# Mutating a minibinder against a NifU N-terminal domain protein

The target was the NIF system FeS cluster assembly NifU N-terminal domain-containing protein.

Target sequence: MDPIYQEIILDLYRHPHNAGIVENPSADGEESNPFCGDNIRITLKIKDGVITEIAHSGQGCAISQAAVSLLTDAVKNKNIADVKNLTAADIITMLGIPISHTREACATLGLKILQRII

Starting binder: HLSAEELREKYEEKVKDIETFFEYIQRAGGDDPQLQQLFYDYIEGLLDDDEEVARFFYNEFMNN

Co-folded model of the target and the binder:
Amino acid sequence: MDPIYQEIILDLYRHPHNAGIVENPSADGEESNPFCGDNIRITLKIKDGVITEIAHSGQGCAISQAAVSLLTDAVKNKNIADVKNLTAADIITMLGIPISHTREACATLGLKILQRII
Amino acid sequence: HLSAEELREKYEEKVKDIETFFEYIQRAGGDDPQLQQLFYDYIEGLLDDDEEVARFFYNEFMNN
């Protein structure tokens, strides 16, 4: 296992990327996962089919928080068509560590919200 | 059922990975319940969702 992925996840748990709320968003979605206890809200701006601003807020386990940080980094300044092609496997690959199949819902909650609102 | 010694032998390479991640967890905040949960989730995923064996190793590391 490459230890840099372990460090990245722990760092993102302590220092989330893109945490907050986008002012006057083009899209705004929120979802809860009672299995993990997660609640994630994503706000974003879309201009000419491109995500120009994105933020996430709420609470969650370390997996879901790291995953939504990585996801929001990956989709910033990307075309929404490309974002709709992202899969659960892509999110698991971004995390870079093995996670249990029962935790896949935690890891992909942000993606579910994002793809629903765009 | 495999004994503790038999389990460590069977999963020898994975145990090294678990040990490495445990050390990171302890440095980052060993008392943080969310990091403790992350450690368990990592073990379970590494062991192909074998919950019984994952709990065994989790307890081995967490309870010393």

All structures and changes in binding were predicted, and none was measured.

## Y24→L and G45→A

The binder with Y24→L and G45→A was predicted to underperform the starting design, which remained the template for further mutations. Y24 had rested against target P3, Q6 and E7, hydrogen-bonding to E7, while G45 had grazed target P98, I99 and S100. The variant could not be placed reliably, but leucine cannot make that hydrogen bond, and alanine may have crowded the target's loop.

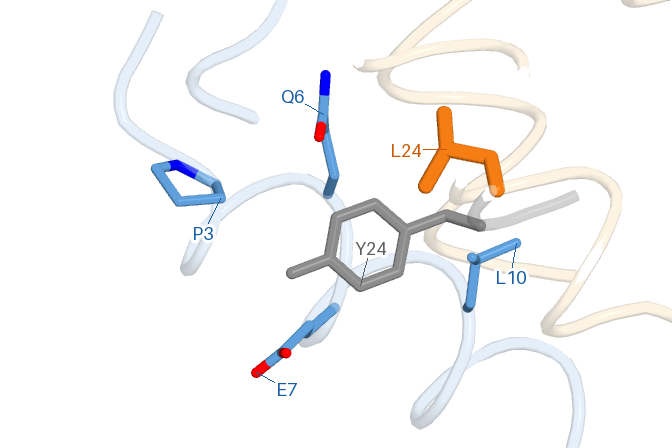
Y24→L overlaid on the template's pose, with the old side chain gray, the new one orange and target P3, Q6, E7 and L10 blue. In every panel, a dashed line is a polar contact in that particular model; a bond that most other predictions lack is treated as absent in the text.

## Q37→W and L38→Y

With Q37→W and L38→Y, the modelled interaction lost strength against the template. L38 had nestled against target A62 and I63, and Q37 had only brushed target R103. No dependable complex emerged, so it was only an inference that the rings were too bulky here.

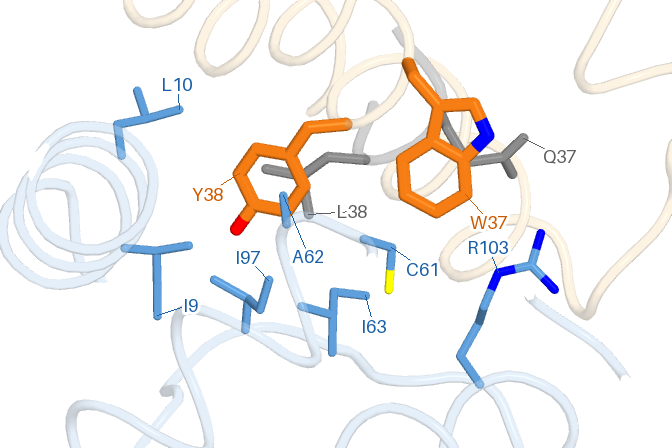
L38→Y and Q37→W near target I9, A62, I63 and R103.

## F21→T and Q37→E

After F21→T and Q37→E, the binder was expected to bind more loosely. F21 had leaned on target Q6, whereas Q37 had hardly reached target R103. The new contacts were uncertain, though a small threonine would probably cover less surface than the ring.

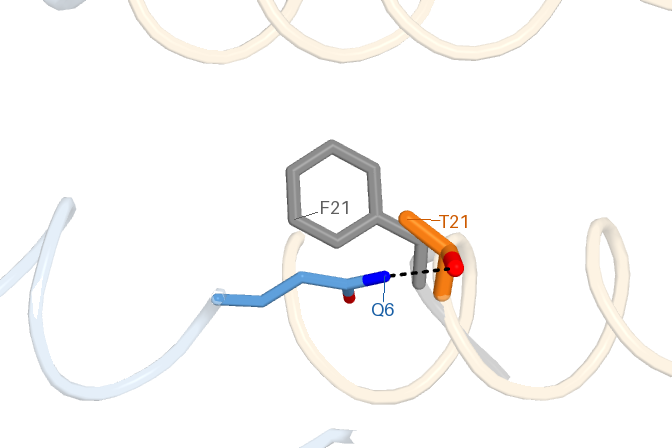
F21→T beside target Q6.

## F21→T and Q34→T

Applied to the template, F21→T and Q34→T yielded a looser predicted binder. This pair removed both the ring against target Q6 and the glutamine hydrogen-bonded to target Y13. Either loss could have mattered, and the variant's position on the target was unresolved.

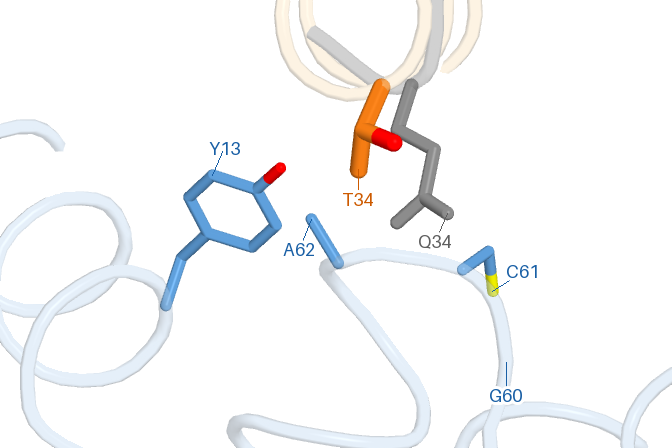
Q34→T near target Y13, G60, C61 and A62.

## Q34→A and Y42→F

The binder with Q34→A and Y42→F roughly matched the template in predicted binding and was not kept. A34 still touched target Y13 without the hydrogen bond, and F42 preserved tyrosine's contacts with target M1, I97 and P98. Neither the amide nor the hydroxyl seemed essential in this setting.

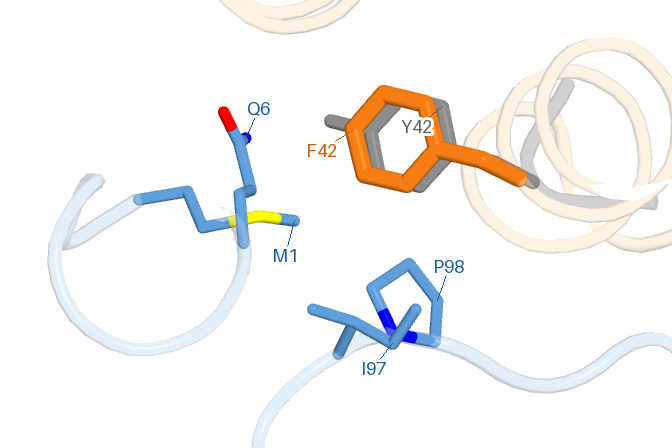
Y42→F among target M1, Q6, I97 and P98.

## A28→Q and Y42→N

The computed interaction of the A28→Q and Y42→N variant was weaker than the template's. A28 had hydrogen-bonded through its backbone to target R14, and Y42 had covered target M1, I97 and P98. The new geometry was uncertain, but a short, polar asparagine plausibly suited that hydrophobic patch poorly.

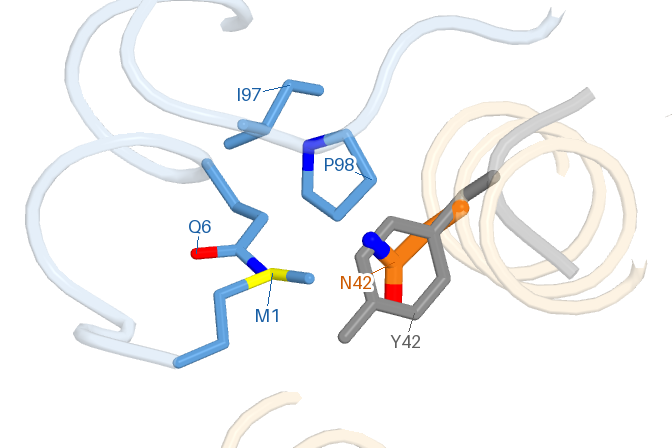
Y42→N near target M1, Q6, I97 and P98.

## Y24→K and Y42→F

After Y24→K and Y42→F, the binder was predicted to bind far more tightly, and it became the template. K24 exchanged tyrosine's hydrogen bond to target E7 for bonds to target Q6 and the P3 backbone, while still lying against E7. F42 kept the hydrophobic contacts. A flexible, positive side chain plausibly suited this polar, acidic stretch of helix, although the lysine was never tested alone.

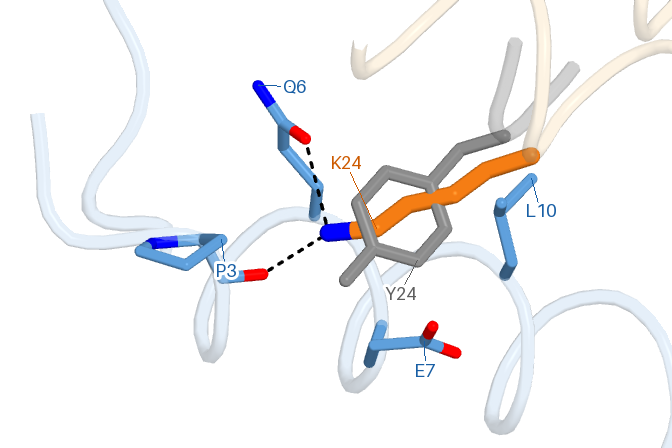
Y24→K beside target P3, Q6, E7 and L10.

## D32→A and F42→D

Introducing D32→A and F42→D yielded a far looser binder than the new template in the prediction. Alanine could not replace the hydrogen bond from D32 to target Y13, and aspartate put a charge where F42 had met target M1, I97 and P98. Both explanations stayed tentative without a trustworthy structure.

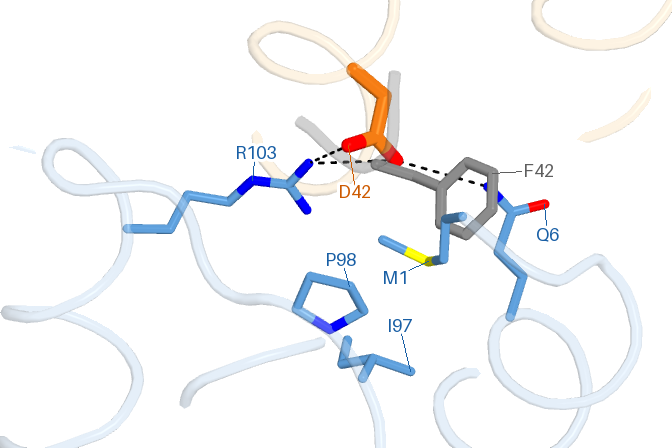
F42→D near target M1, Q6, I97, P98 and R103.

## D32→F and Q37→D

The binder with D32→F and Q37→D was predicted to fall far short of the template. Its placement was unclear, but phenylalanine could not reproduce the hydrogen bond from D32 to target Y13. The aspartate replacing Q37, which had skimmed target R103, may also have contributed.

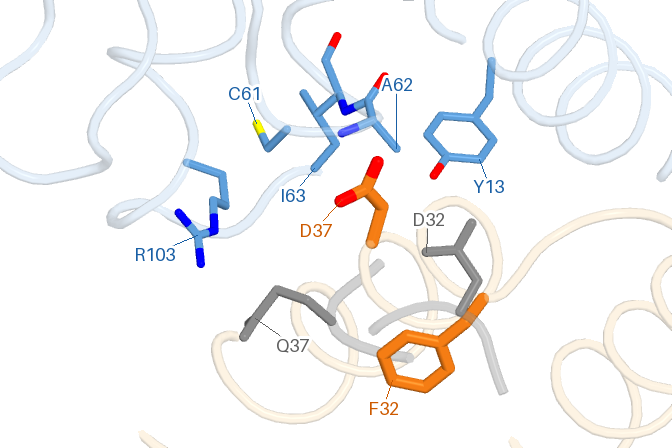
D32→F and Q37→D overlaid on the template's pose, near target Y13, A62, I63 and R103.

## L35→W and D49→T

With L35→W and D49→T, the modelled interaction lost much of the template's strength. L35 had sat against target Y13, while D49 had touched target S100 and H101 and hydrogen-bonded to the H101 backbone. No reliable arrangement was found; crowding by tryptophan and loss of the carboxylate were both possible causes.

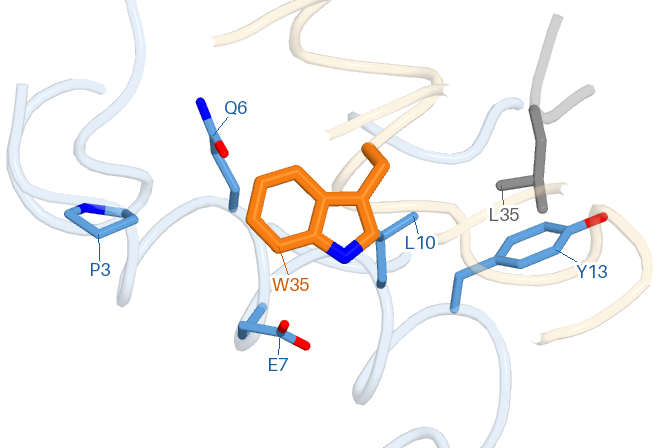
L35→W overlaid on the template's pose, with target Q6, E7, L10 and Y13.

## K24→S and F42→Y

After K24→S and F42→Y, the binder was expected to hold the target more loosely. S24 hydrogen-bonded to target E7 but lacked lysine's bonds to P3 and Q6, perhaps because it was too short. Y42 kept phenylalanine's contacts, while binder F21 lost touch with target L10.

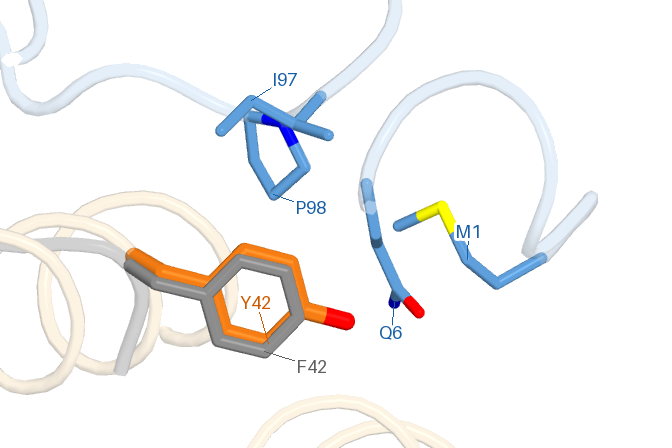
F42→Y among target M1, Q6, I97 and P98.

## K24→L and G45→A

Applied to this template, K24→L and G45→A gave a far looser predicted binder. Leucine had no amine to bond with target P3 and Q6, and alanine added a methyl group near target P98, I99 and S100. The complex was uncertain, and these substitutions never appeared separately.

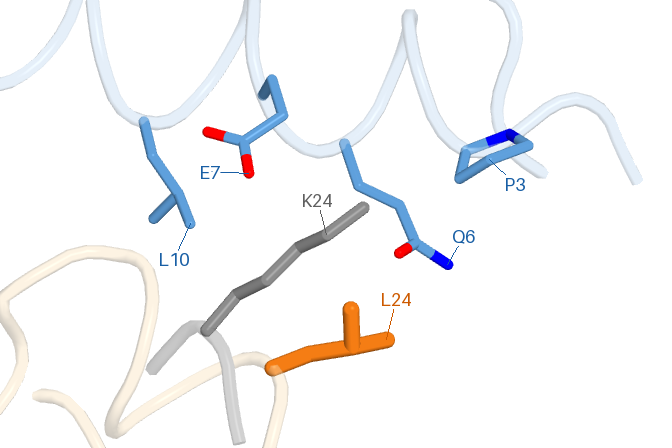
K24→L overlaid on the template's pose, beside target P3, Q6, E7 and L10.

## D41→A and F42→E

The binder with D41→A and F42→E was predicted to underperform the template by a wide margin. A41 lost aspartate's salt bridge to target R103 and its contact with I63. E42 hydrogen-bonded to target Q6 and still touched I97, but gave up M1 and P98, while binder F21 left target L10. A new salt bridge from binder E44 to target R103 apparently could not compensate.

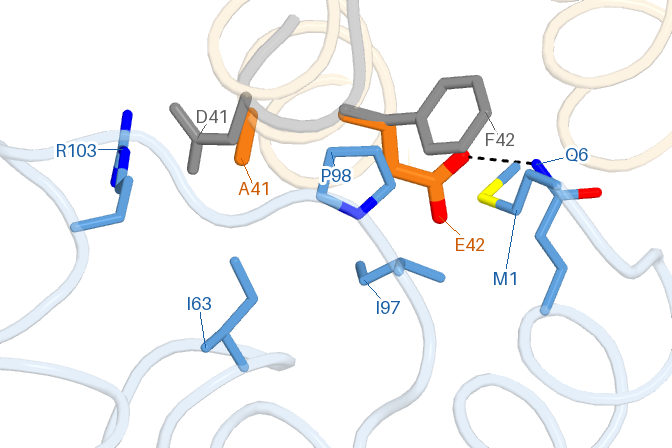
F42→E and D41→A with target M1, Q6, I63, I97, P98 and R103.

## Q34→G and E44→L

The computed interaction of the Q34→G and E44→L variant gained strength over the template, and both mutations were carried forward. G34 only grazed target Y13 and A62, where glutamine had pressed against Y13, and L44 met target S100 as glutamate had. These contacts did not explain the gain. It may have arisen elsewhere, as binder K24 reached target L10 and binder D49 gained a hydrogen bond to target S100.

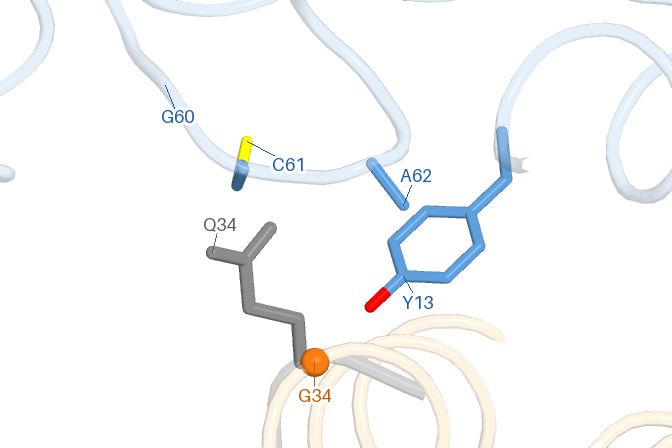
Q34→G near target Y13, G60, C61 and A62.

## L35→Y and Q37→Y

After L35→Y and Q37→Y, the binder was predicted to bind far more loosely than the new template. Y35 kept leucine's contact with target Y13 and added packing and hydrogen bonds at L10 and R14, while Y37 found no lasting partner. However, binder K24 lost its salt bridge to target E7, and binder D32 let go of target Y13. The new contacts seemingly came at the expense of more valuable ones.

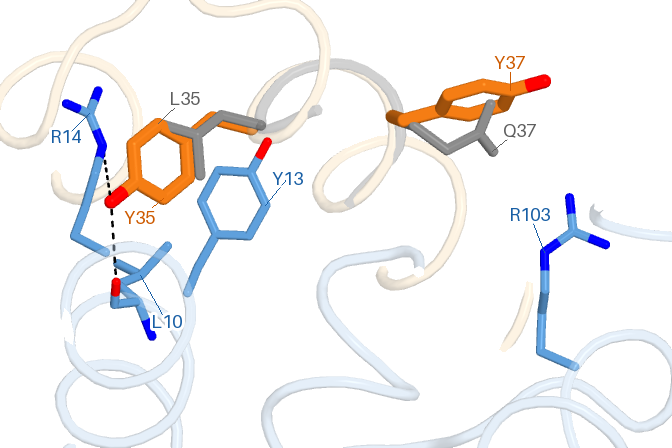
L35→Y and Q37→Y with target L10, Y13, R14 and R103.

## F21→M and L46→F

Together, F21→M and L46→F yielded a much looser binder in the model. M21 kept phenylalanine's contact with target Q6 but lost L10, whereas F46 retained leucine's contact with target P98 and added M1. So modest an exchange did not readily explain the size of the drop.

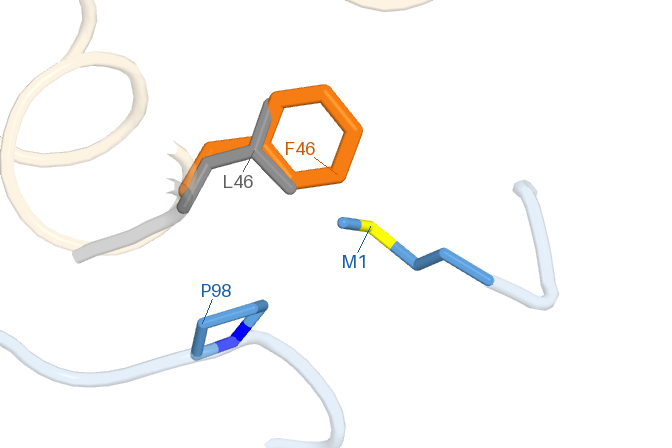
L46→F beside target M1 and P98.

## A28→E and F42→Y

The binder with A28→E and F42→Y was predicted to outbind the template and replaced it. A28 had no longer held a stable contact, but E28 lay against target L10 and formed a salt bridge with R14. Y42 kept target M1 and I97, added P98 and hydrogen-bonded to Q6, which also gained a bond from binder D17. Both the charge pairing and the hydroxyl may have helped.

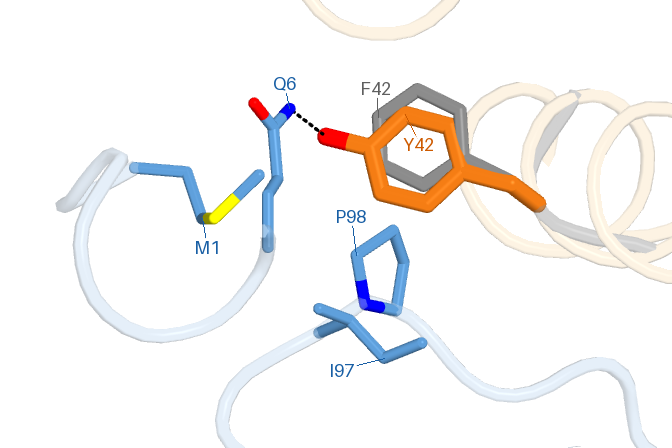
F42→Y with target M1, Q6, I97 and P98.

## The final design and what the target favored

The best design carried Y24→K, A28→E, Q34→G and E44→L, with position 42 back to tyrosine. It was predicted to bind far better than the starting binder, through a confidently modelled interface.

Final binder: HLSAEELREKYEEKVKDIETFFEKIQREGGDDPGLQQLFYDYILGLLDDDEEVARFFYNEFMNN

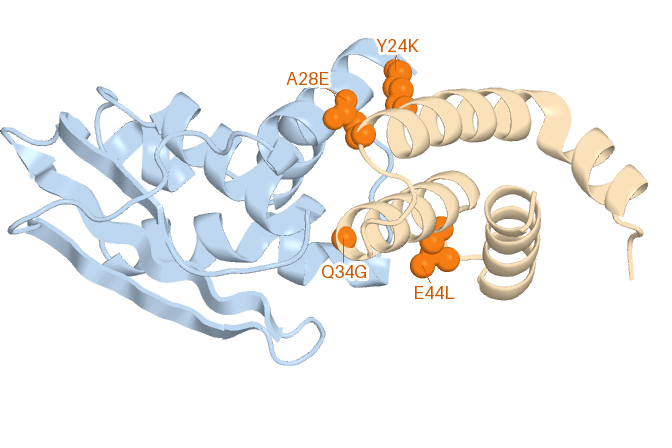
The final complex, with the target pale blue, the binder pale orange and side chains that differ from the start as orange spheres.

Because mutations came in pairs, preferences at single positions remained inferences. Along the binder's first helix, the predictions favored complementary charges, with K24 and R27 facing target E7 and E28 facing target R14. Binder D17 and K24 hydrogen-bonded to target Q6, and binder F21 covered target Q6 and L10.

Along the second helix, they favored leucines at 35, 38, 44 and 46, an aromatic ring at 42 against target M1, I97 and P98, and aspartate at 41 opposite target R103. Position 34 could be small. In the binder's loops, D32 supplied a hydrogen bond to target Y13, and D49 bonded to target S100 and H101.

The predictions disfavored variants with large rings at 35 or 38, asparagine or an acid at 42, leucine or serine at 24, or replacements for F21, D32, D41 or D49.